Notes on a minibinder for an ArsR family transcriptional regulator

The target is an ArsR family transcriptional regulator from Pseudomonadota, and the chain used here may be one domain of it. Proteins of this family typically bind DNA and switch genes on or off, often in response to metal ions.

Target sequence: MDAFSIQKARREQTRWRVLCWLDAHRPERMTDLALLALVQTLYQDATIHELQRELDYLADRNLLSIKRKGERWAMRLTYQGVDIVEYTVPCPDGIGRPKNPA

The binder is a minibinder of 82 residues.

Starting binder sequence: MKSSKKKSLIRRRKELREAFKKLIEQGDLDDEEKRMFEAALSLFENNDDEEADEESVEVLKEVLTALIREIRRRRRRRRRRR

This is the structural model for those sequences.
Amino acid sequence: MDAFSIQKARREQTRWRVLCWLDAHRPERMTDLALLALVQTLYQDATIHELQRELDYLADRNLLSIKRKGERWAMRLTYQGVDIVEYTVPCPDGIGRPKNPA
Amino acid sequence: MKSSKKKSLIRRRKELREAFKKLIEQGDLDDEEKRMFEAALSLFENNDDEEADEESVEVLKEVLTALIREIRRRRRRRRRRR
């Protein structure tokens, strides 16, 4: 597996796991620091900049909203993000949703 | 006093570490869940308890809460599939 494919899979899995953790945590927002710690259970070398890039990706697609207070970010799923996690809509490209719910 | 606040942070961090350990010991975790909790427990190994600050303690609390809620949600889904 080449470096491009590995990086693509990591981004897509990170995006999916973020949506899942936010869904489980509803209705409270989760901070970027907490999400980073959670991503690091999958990818030990994950950085805050890497995570924030994926959060922007999801926010640009209206799957989550970001509240920025100084240097800290707090995220919550949008209605559209909930639909993806609950398998009520098709999964867009770029998100590594498993074919079947876990 | 700053010393009293520091002692409170150290105590809360130790309490969170013990909560993680108890969840692992309860033995009701599958292999994937156990790996996630063990990885999260390693976060306490990255920092000395004496280095505790407000932000790091709140992050650990948030992580523990998220993992507990994810496990509960997974268990509800497994029961509904039957």

The structures and the outcomes in these notes were all computed: whatever is said about binding is a presumably reasonable guess from a structure prediction model, and nothing was measured.

The target site has two helical stretches, one from R17 to H25 and one from L33 to T41. The loop between them carries R26, E28, R29, M30 and T31. R72 on a strand and P101 and A102 near the chain's end lie at the edge. The site is therefore mixed: L33, A34, A37 and L38 offer a greasy strip, while R17, D23 and E28 offer charges.

In the starting model, the binder met this site mostly with helix 3. Binder V59, V63 and L67 lay along target L33, A34 and L38. Binder E62 hydrogen-bonded to T31, and A66 sat against M30. Further along, binder R69, E70 and R73 paired with target E28, R17 and D23. Helix 2 of the binder added A39, next to target T41. Each mutant below was built on the best design at that point, called the current lead.

1. The first mutant carried the substitution E62->Y, and it was predicted to bind much more weakly than the current lead, which stayed in place. In the lead, binder E62 touched target M30, T31 and A34 and hydrogen-bonded to both the side chain and the backbone of T31. With Y62 the model settled on no trustworthy placement, so there were no new contacts to read. A likely reason is that the bulky aromatic ring could not replace the compact acid beside T31.

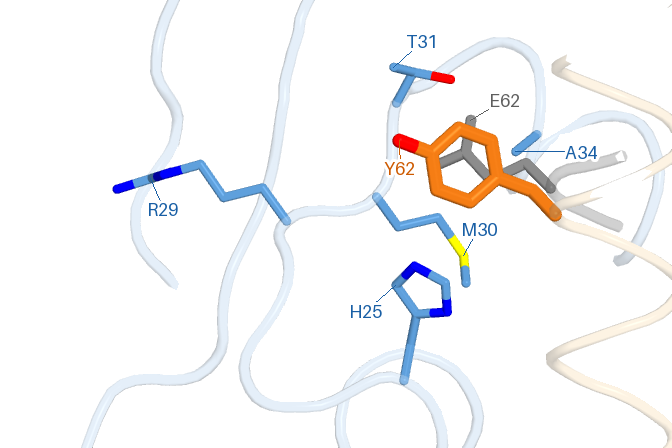
Close-up of E62->Y, with the old side chain in gray, the new one in orange, and target residues H25, R29, M30, T31 and A34 in blue. The close-ups each come from a single predicted structure, whose polar contacts are dashed; the text counts only contacts that most of the models share.

2. The next mutant combined E62->L with A66->Y. Predicted binding was again much weaker, and the lead was kept. Binder A66 had been a small residue resting against target M30, one helical turn from E62. Neither new residue could be placed with confidence. L62 cannot hydrogen-bond through its side chain, and Y66 is far larger than alanine; either change might have done the harm, and this mutant cannot separate them.

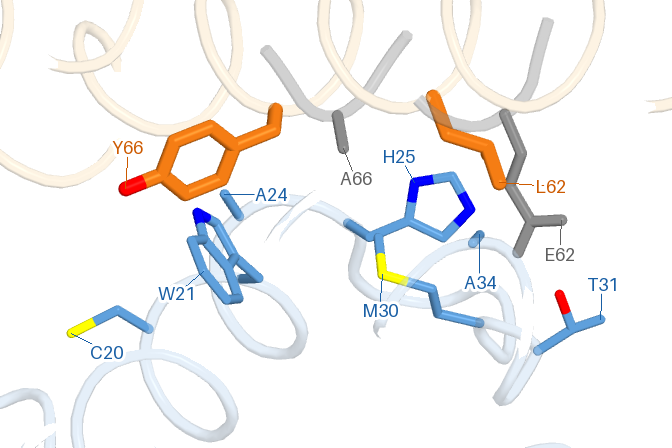
Close-up of E62->L and A66->Y with target residues including W21, H25, M30, T31 and A34.

3. A66->Q and R81->Q were made together, and this mutant was predicted to bind more weakly, so the lead did not change. Q66 actually gained contacts: it touched target W21, H25 and M30 and hydrogen-bonded to H25 and to the backbone of W21. Binder R69 also came to rest against H25. On the other side of the ledger, binder V63 lost its contact with L38, and residue 81, which had only grazed P101, ended with no lasting contact. The larger side chain at 66 may have cost some of the greasy packing, but the contacts alone do not settle it.

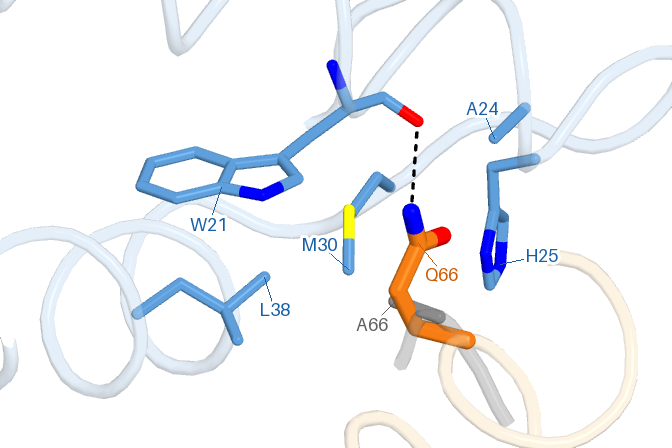
Close-up of A66->Q with target residues W21, A24, H25, M30 and L38.

4. In this mutant the substitution was V59->P. It was predicted to bind more weakly than the lead, which remained. V59 had lain against target L33; P59 still did, and touched A34 as well. Binder R69 gained a hydrogen bond to the backbone of R26, while E55 lost its contact with L33. Since the local contacts mostly survived, the likelier cause is the helix itself: proline generally disrupts the middle of a helix.

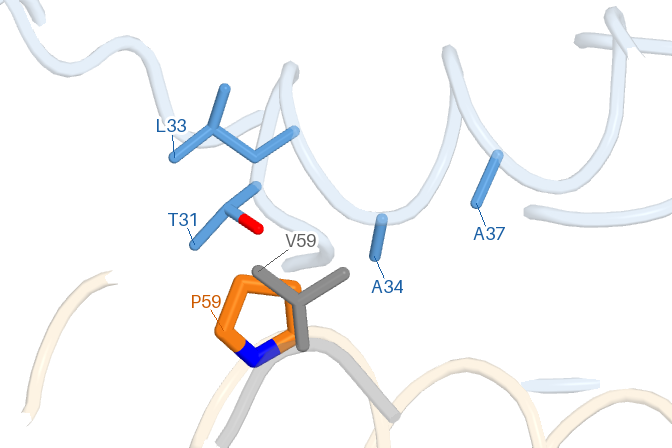
Close-up of V59->P with target residues T31, L33, A34 and A37.

5. Here R35->Q was paired with E62->Q. The mutant was predicted to bind more tightly and became the current lead. Residue 35, on helix 2 of the binder, had no lasting target contact before or after. Q62 kept the contacts with target M30 and A34 and both hydrogen bonds to T31, though it no longer pressed against T31. Binder R69 gained a hydrogen bond to the backbone of R26. An uncharged side chain that still hydrogen-bonds may suit T31 well, but the gain belongs to the pair, not to either substitution alone.

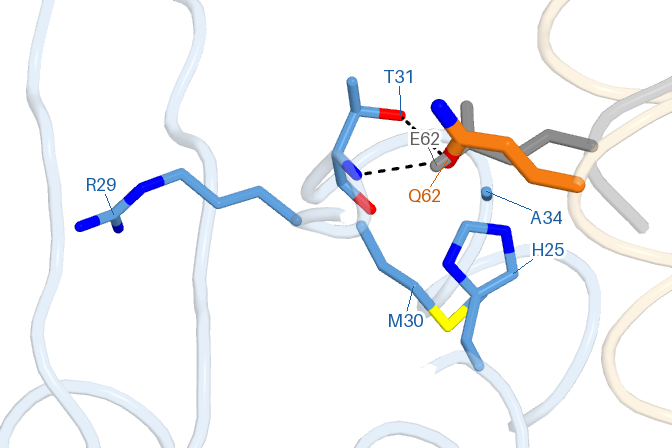
Close-up of E62->Q with target residues H25, R29, M30, T31 and A34.

6. A39->G gave a mutant predicted to bind about as tightly as the lead, and it was not carried forward. Binder A39, on helix 2, had rested against target T41, and G39 made only a glancing contact there. The substitution removes a single methyl group, which may be too little to matter at this spot.

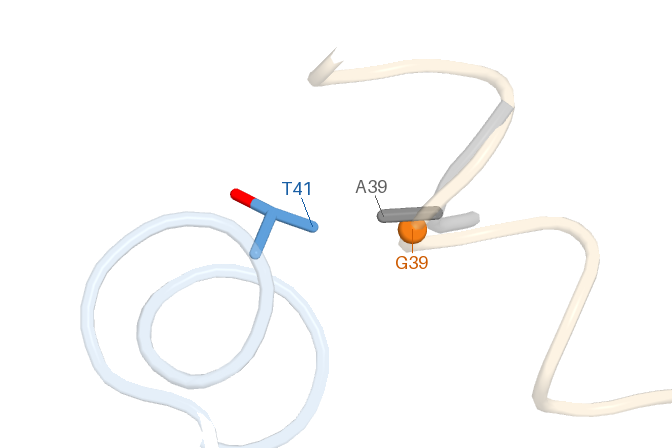
Close-up of A39->G with target residue T41.

7. For L43->V, also on helix 2 of the binder, predicted binding was essentially unchanged, and the lead stayed. Both L43 and V43 lay against target A37. Both are greasy side chains of moderate size, which probably explains why the swap made so little difference.

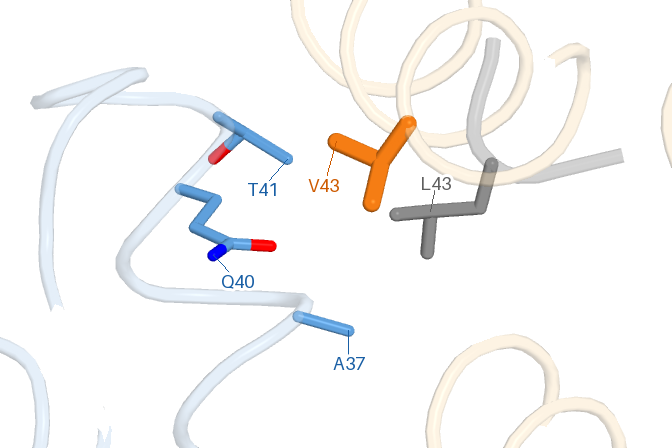
Close-up of L43->V, with the old binder laid onto the new pose and target residues A37, Q40 and T41.

8. R69->K was predicted to weaken binding, and the lead was retained. Binder R69 had touched A24, hydrogen-bonded to the backbone of H25 and R26, and formed a salt bridge with E28. K69 kept only the contact with A24. Small gains elsewhere, V59 against A34 and Q62 against H25, did not make up for this. Lysine has the same charge but fewer groups for hydrogen bonding, which fits the loss.

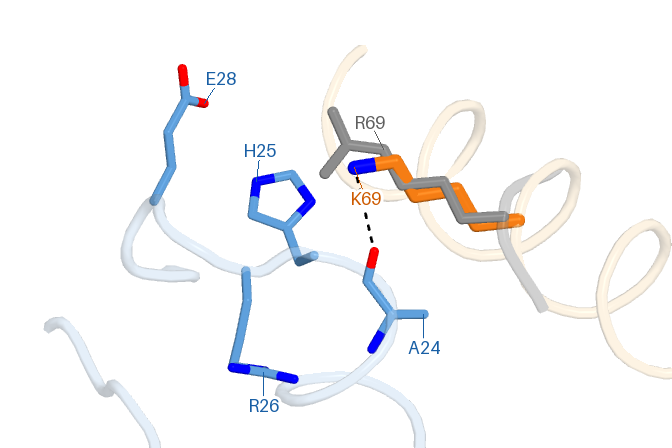
Close-up of R69->K with target residues A24, H25, R26 and E28.

9. With L67->E, the mutant was predicted to bind much more weakly, leaving the lead as it was. Both L67 and E67 sat against target L38. Binder E70 lost its hydrogen bond to W21, and R74 moved away from the like charge of target R17. The simplest inference is that a charged side chain is poorly matched to greasy L38.

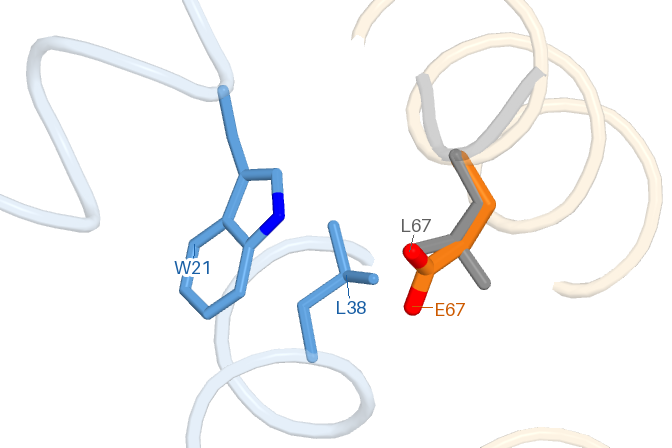
Close-up of L67->E with target residues W21 and L38.

10. L43->F and E70->A were tried together, and the result was weaker predicted binding; the lead held. F43 still lay against target A37. A70 lost the salt bridge to R17 and the hydrogen bond to W21, keeping only a faint touch on A24. Binder E32 picked up a salt bridge to R17, V59 reached A34, and R74 left R17 for A102. The missing acid at 70 is a plausible cause, but the pair does not show which substitution was at fault.

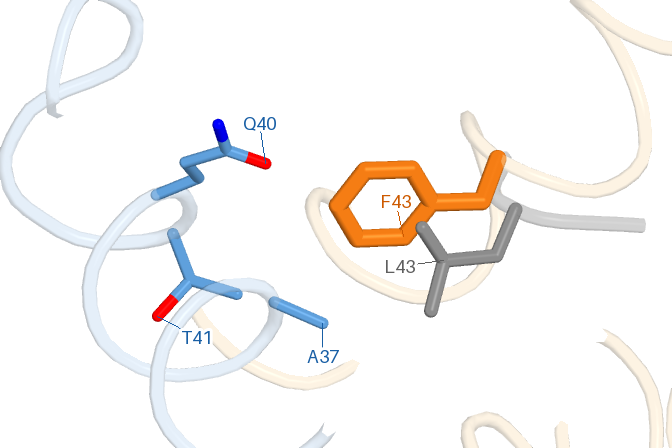
Close-up of L43->F with target residues A37, Q40 and T41.

11. The substitution Q62->K produced a mutant predicted to bind much more weakly, so the lead was unchanged. Q62 had hydrogen-bonded to T31 and its backbone while touching M30 and A34. For K62 the model offered no reliable placement. A positive charge may be unwelcome here, since the neighbouring target loop already carries R26 and R29.

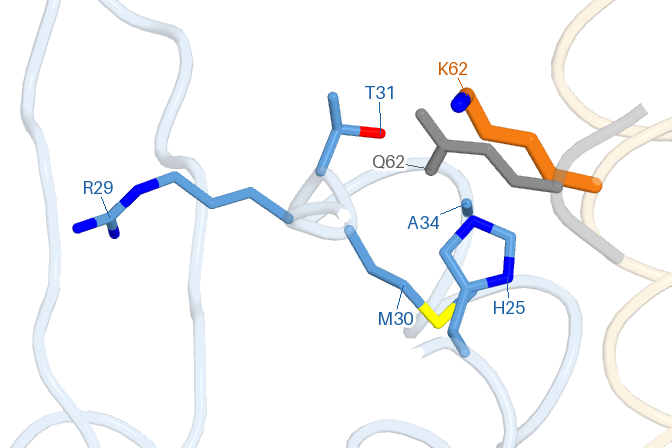
Close-up of Q62->K with target residues H25, R29, M30, T31 and A34.

12. A66->E was likewise predicted to bind much more weakly, and the lead stayed. The small A66 had rested against target M30, and E66 could not be placed with confidence. Glutamate is both larger and charged, and either property could count against it beside a greasy methionine.

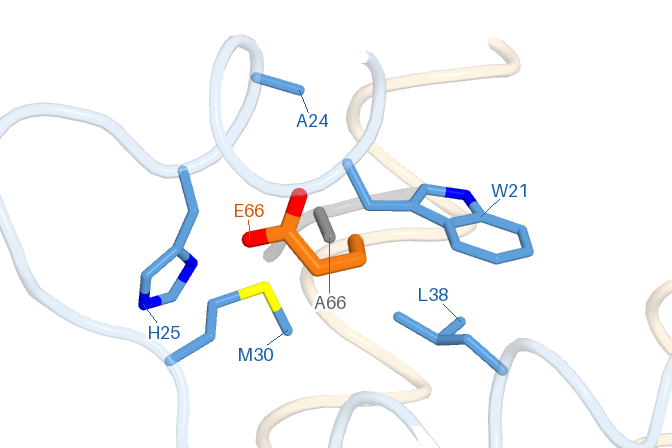
Close-up of A66->E with target residues W21, A24, H25, M30 and L38.

13. The mutant with M36->V was predicted to bind more tightly and became the current lead. Binder M36, on helix 2, had only brushed target R17 and T41; V36 only brushed T41. These faint contacts do not explain the improvement.

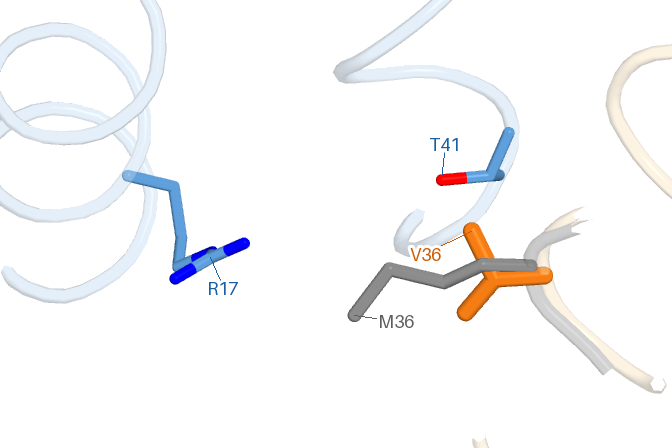
Close-up of M36->V with target residues R17 and T41.

14. F20->L, on helix 1 of the binder, left predicted binding about the same, and the lead was kept. Neither F20 nor L20 had a lasting contact with the target, which agrees with the flat result.

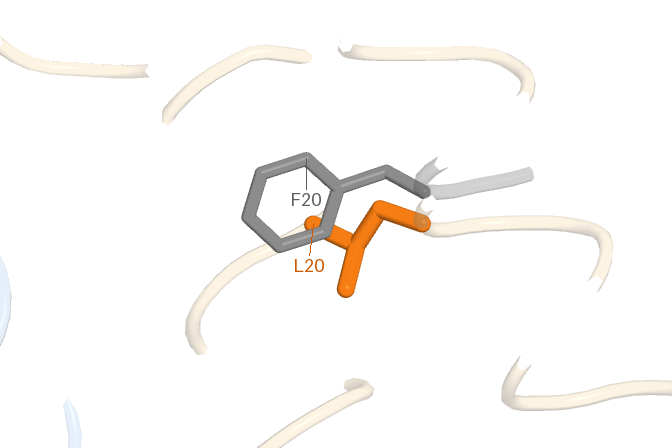
Close-up of F20->L, where no target residue is close enough to be drawn.

15. V59->I was combined with R69->Q, and this mutant was predicted to bind more weakly than the lead, which remained. I59 kept L33 and added A34, and binder E55 gained a salt bridge to R72. Q69 still touched A24 but lost the hydrogen bonds to the backbone of H25 and R26. Glutamine is shorter than arginine and uncharged, so it may be the weak point, though the pairing leaves that open.

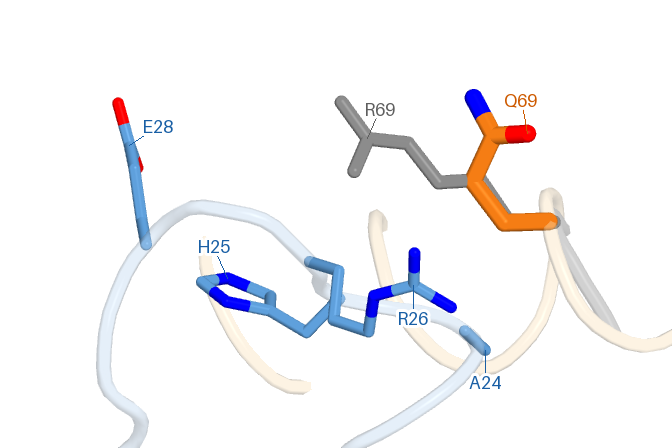
Close-up of R69->Q with target residues A24, H25, R26 and E28.

16. V36->Q was predicted to bind more tightly, and this mutant became the current lead. Where V36 had only grazed target T41, Q36 hydrogen-bonded to it. A polar side chain facing a polar threonine is a reasonable explanation.

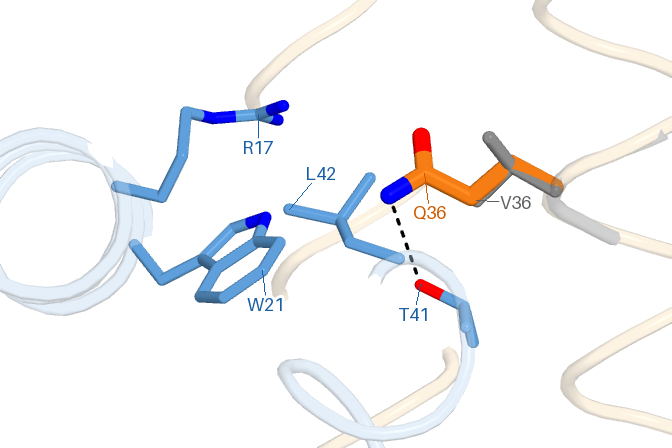
Close-up of V36->Q with target residues R17, W21, T41 and L42.

17. L43->F, this time alone, was predicted to weaken binding, and the lead stayed. L43 had rested against target A37 and Q40, whereas F43 barely reached Q40. The larger, flat ring seems to fit this spot less well than leucine.

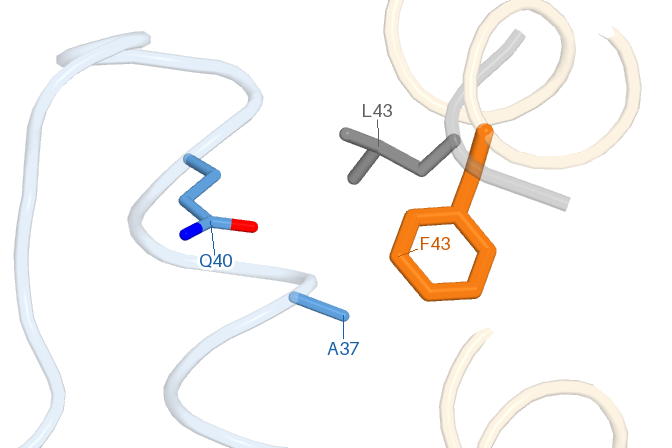
Close-up of L43->F with target residues A37 and Q40.

The best design overall was therefore the mutant with Q36, which also carried Q35 and Q62. It was predicted to bind much more tightly than the starting design, with a confidently modelled interface.

Final binder sequence: MKSSKKKSLIRRRKELREAFKKLIEQGDLDDEEKQQFEAALSLFENNDDEEADEESVEVLKQVLTALIREIRRRRRRRRRRR

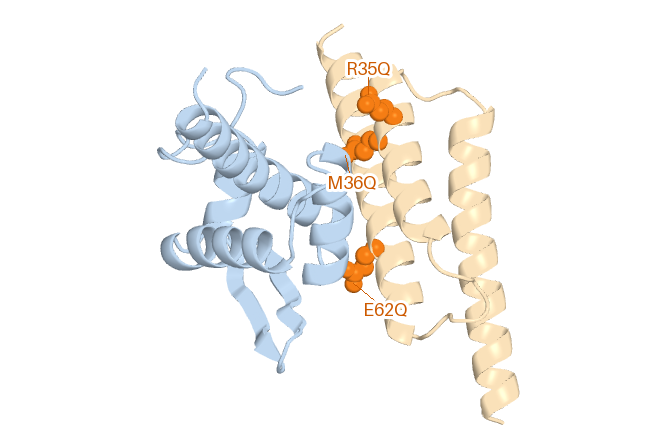
The whole final complex, with the target in pale blue, the binder in pale orange, and the side chains that differ from the start as orange spheres.

What this target wants from a binder

The predictions favored a helix 3 that is greasy in its middle, polar at one point and charged towards its end. Position 62 should hydrogen-bond to target T31. Glutamine served best, although it arrived together with R35->Q; tyrosine and lysine failed alone, and leucine failed in a pair. Position 66, beside M30, favored small alanine: glutamate failed alone, and glutamine and tyrosine did poorly in pairs.

Position 67 should stay greasy against L38, with no charge. Position 59 also suits a greasy residue, and proline should be avoided; isoleucine was never tested alone. Position 69 favored arginine, which reaches the backbone of the A24 to R26 stretch and E28. Lysine was weaker by itself, and glutamine was weaker in a pair. An acid at 70, facing R17 and W21, looks worth keeping, though its removal was tested only alongside another change. V63, against A34 and L38, and R73, paired with D23, were never varied, so their value is inferred from contacts alone.

On helix 2, position 36 favored glutamine, within reach of T41. Position 43 accepted leucine or valine but not phenylalanine, and position 39 tolerated alanine or glycine. The broad lesson is to match each neighbour in size and polarity, and not to count contacts alone: Q66 gained several and was still predicted to bind more weakly.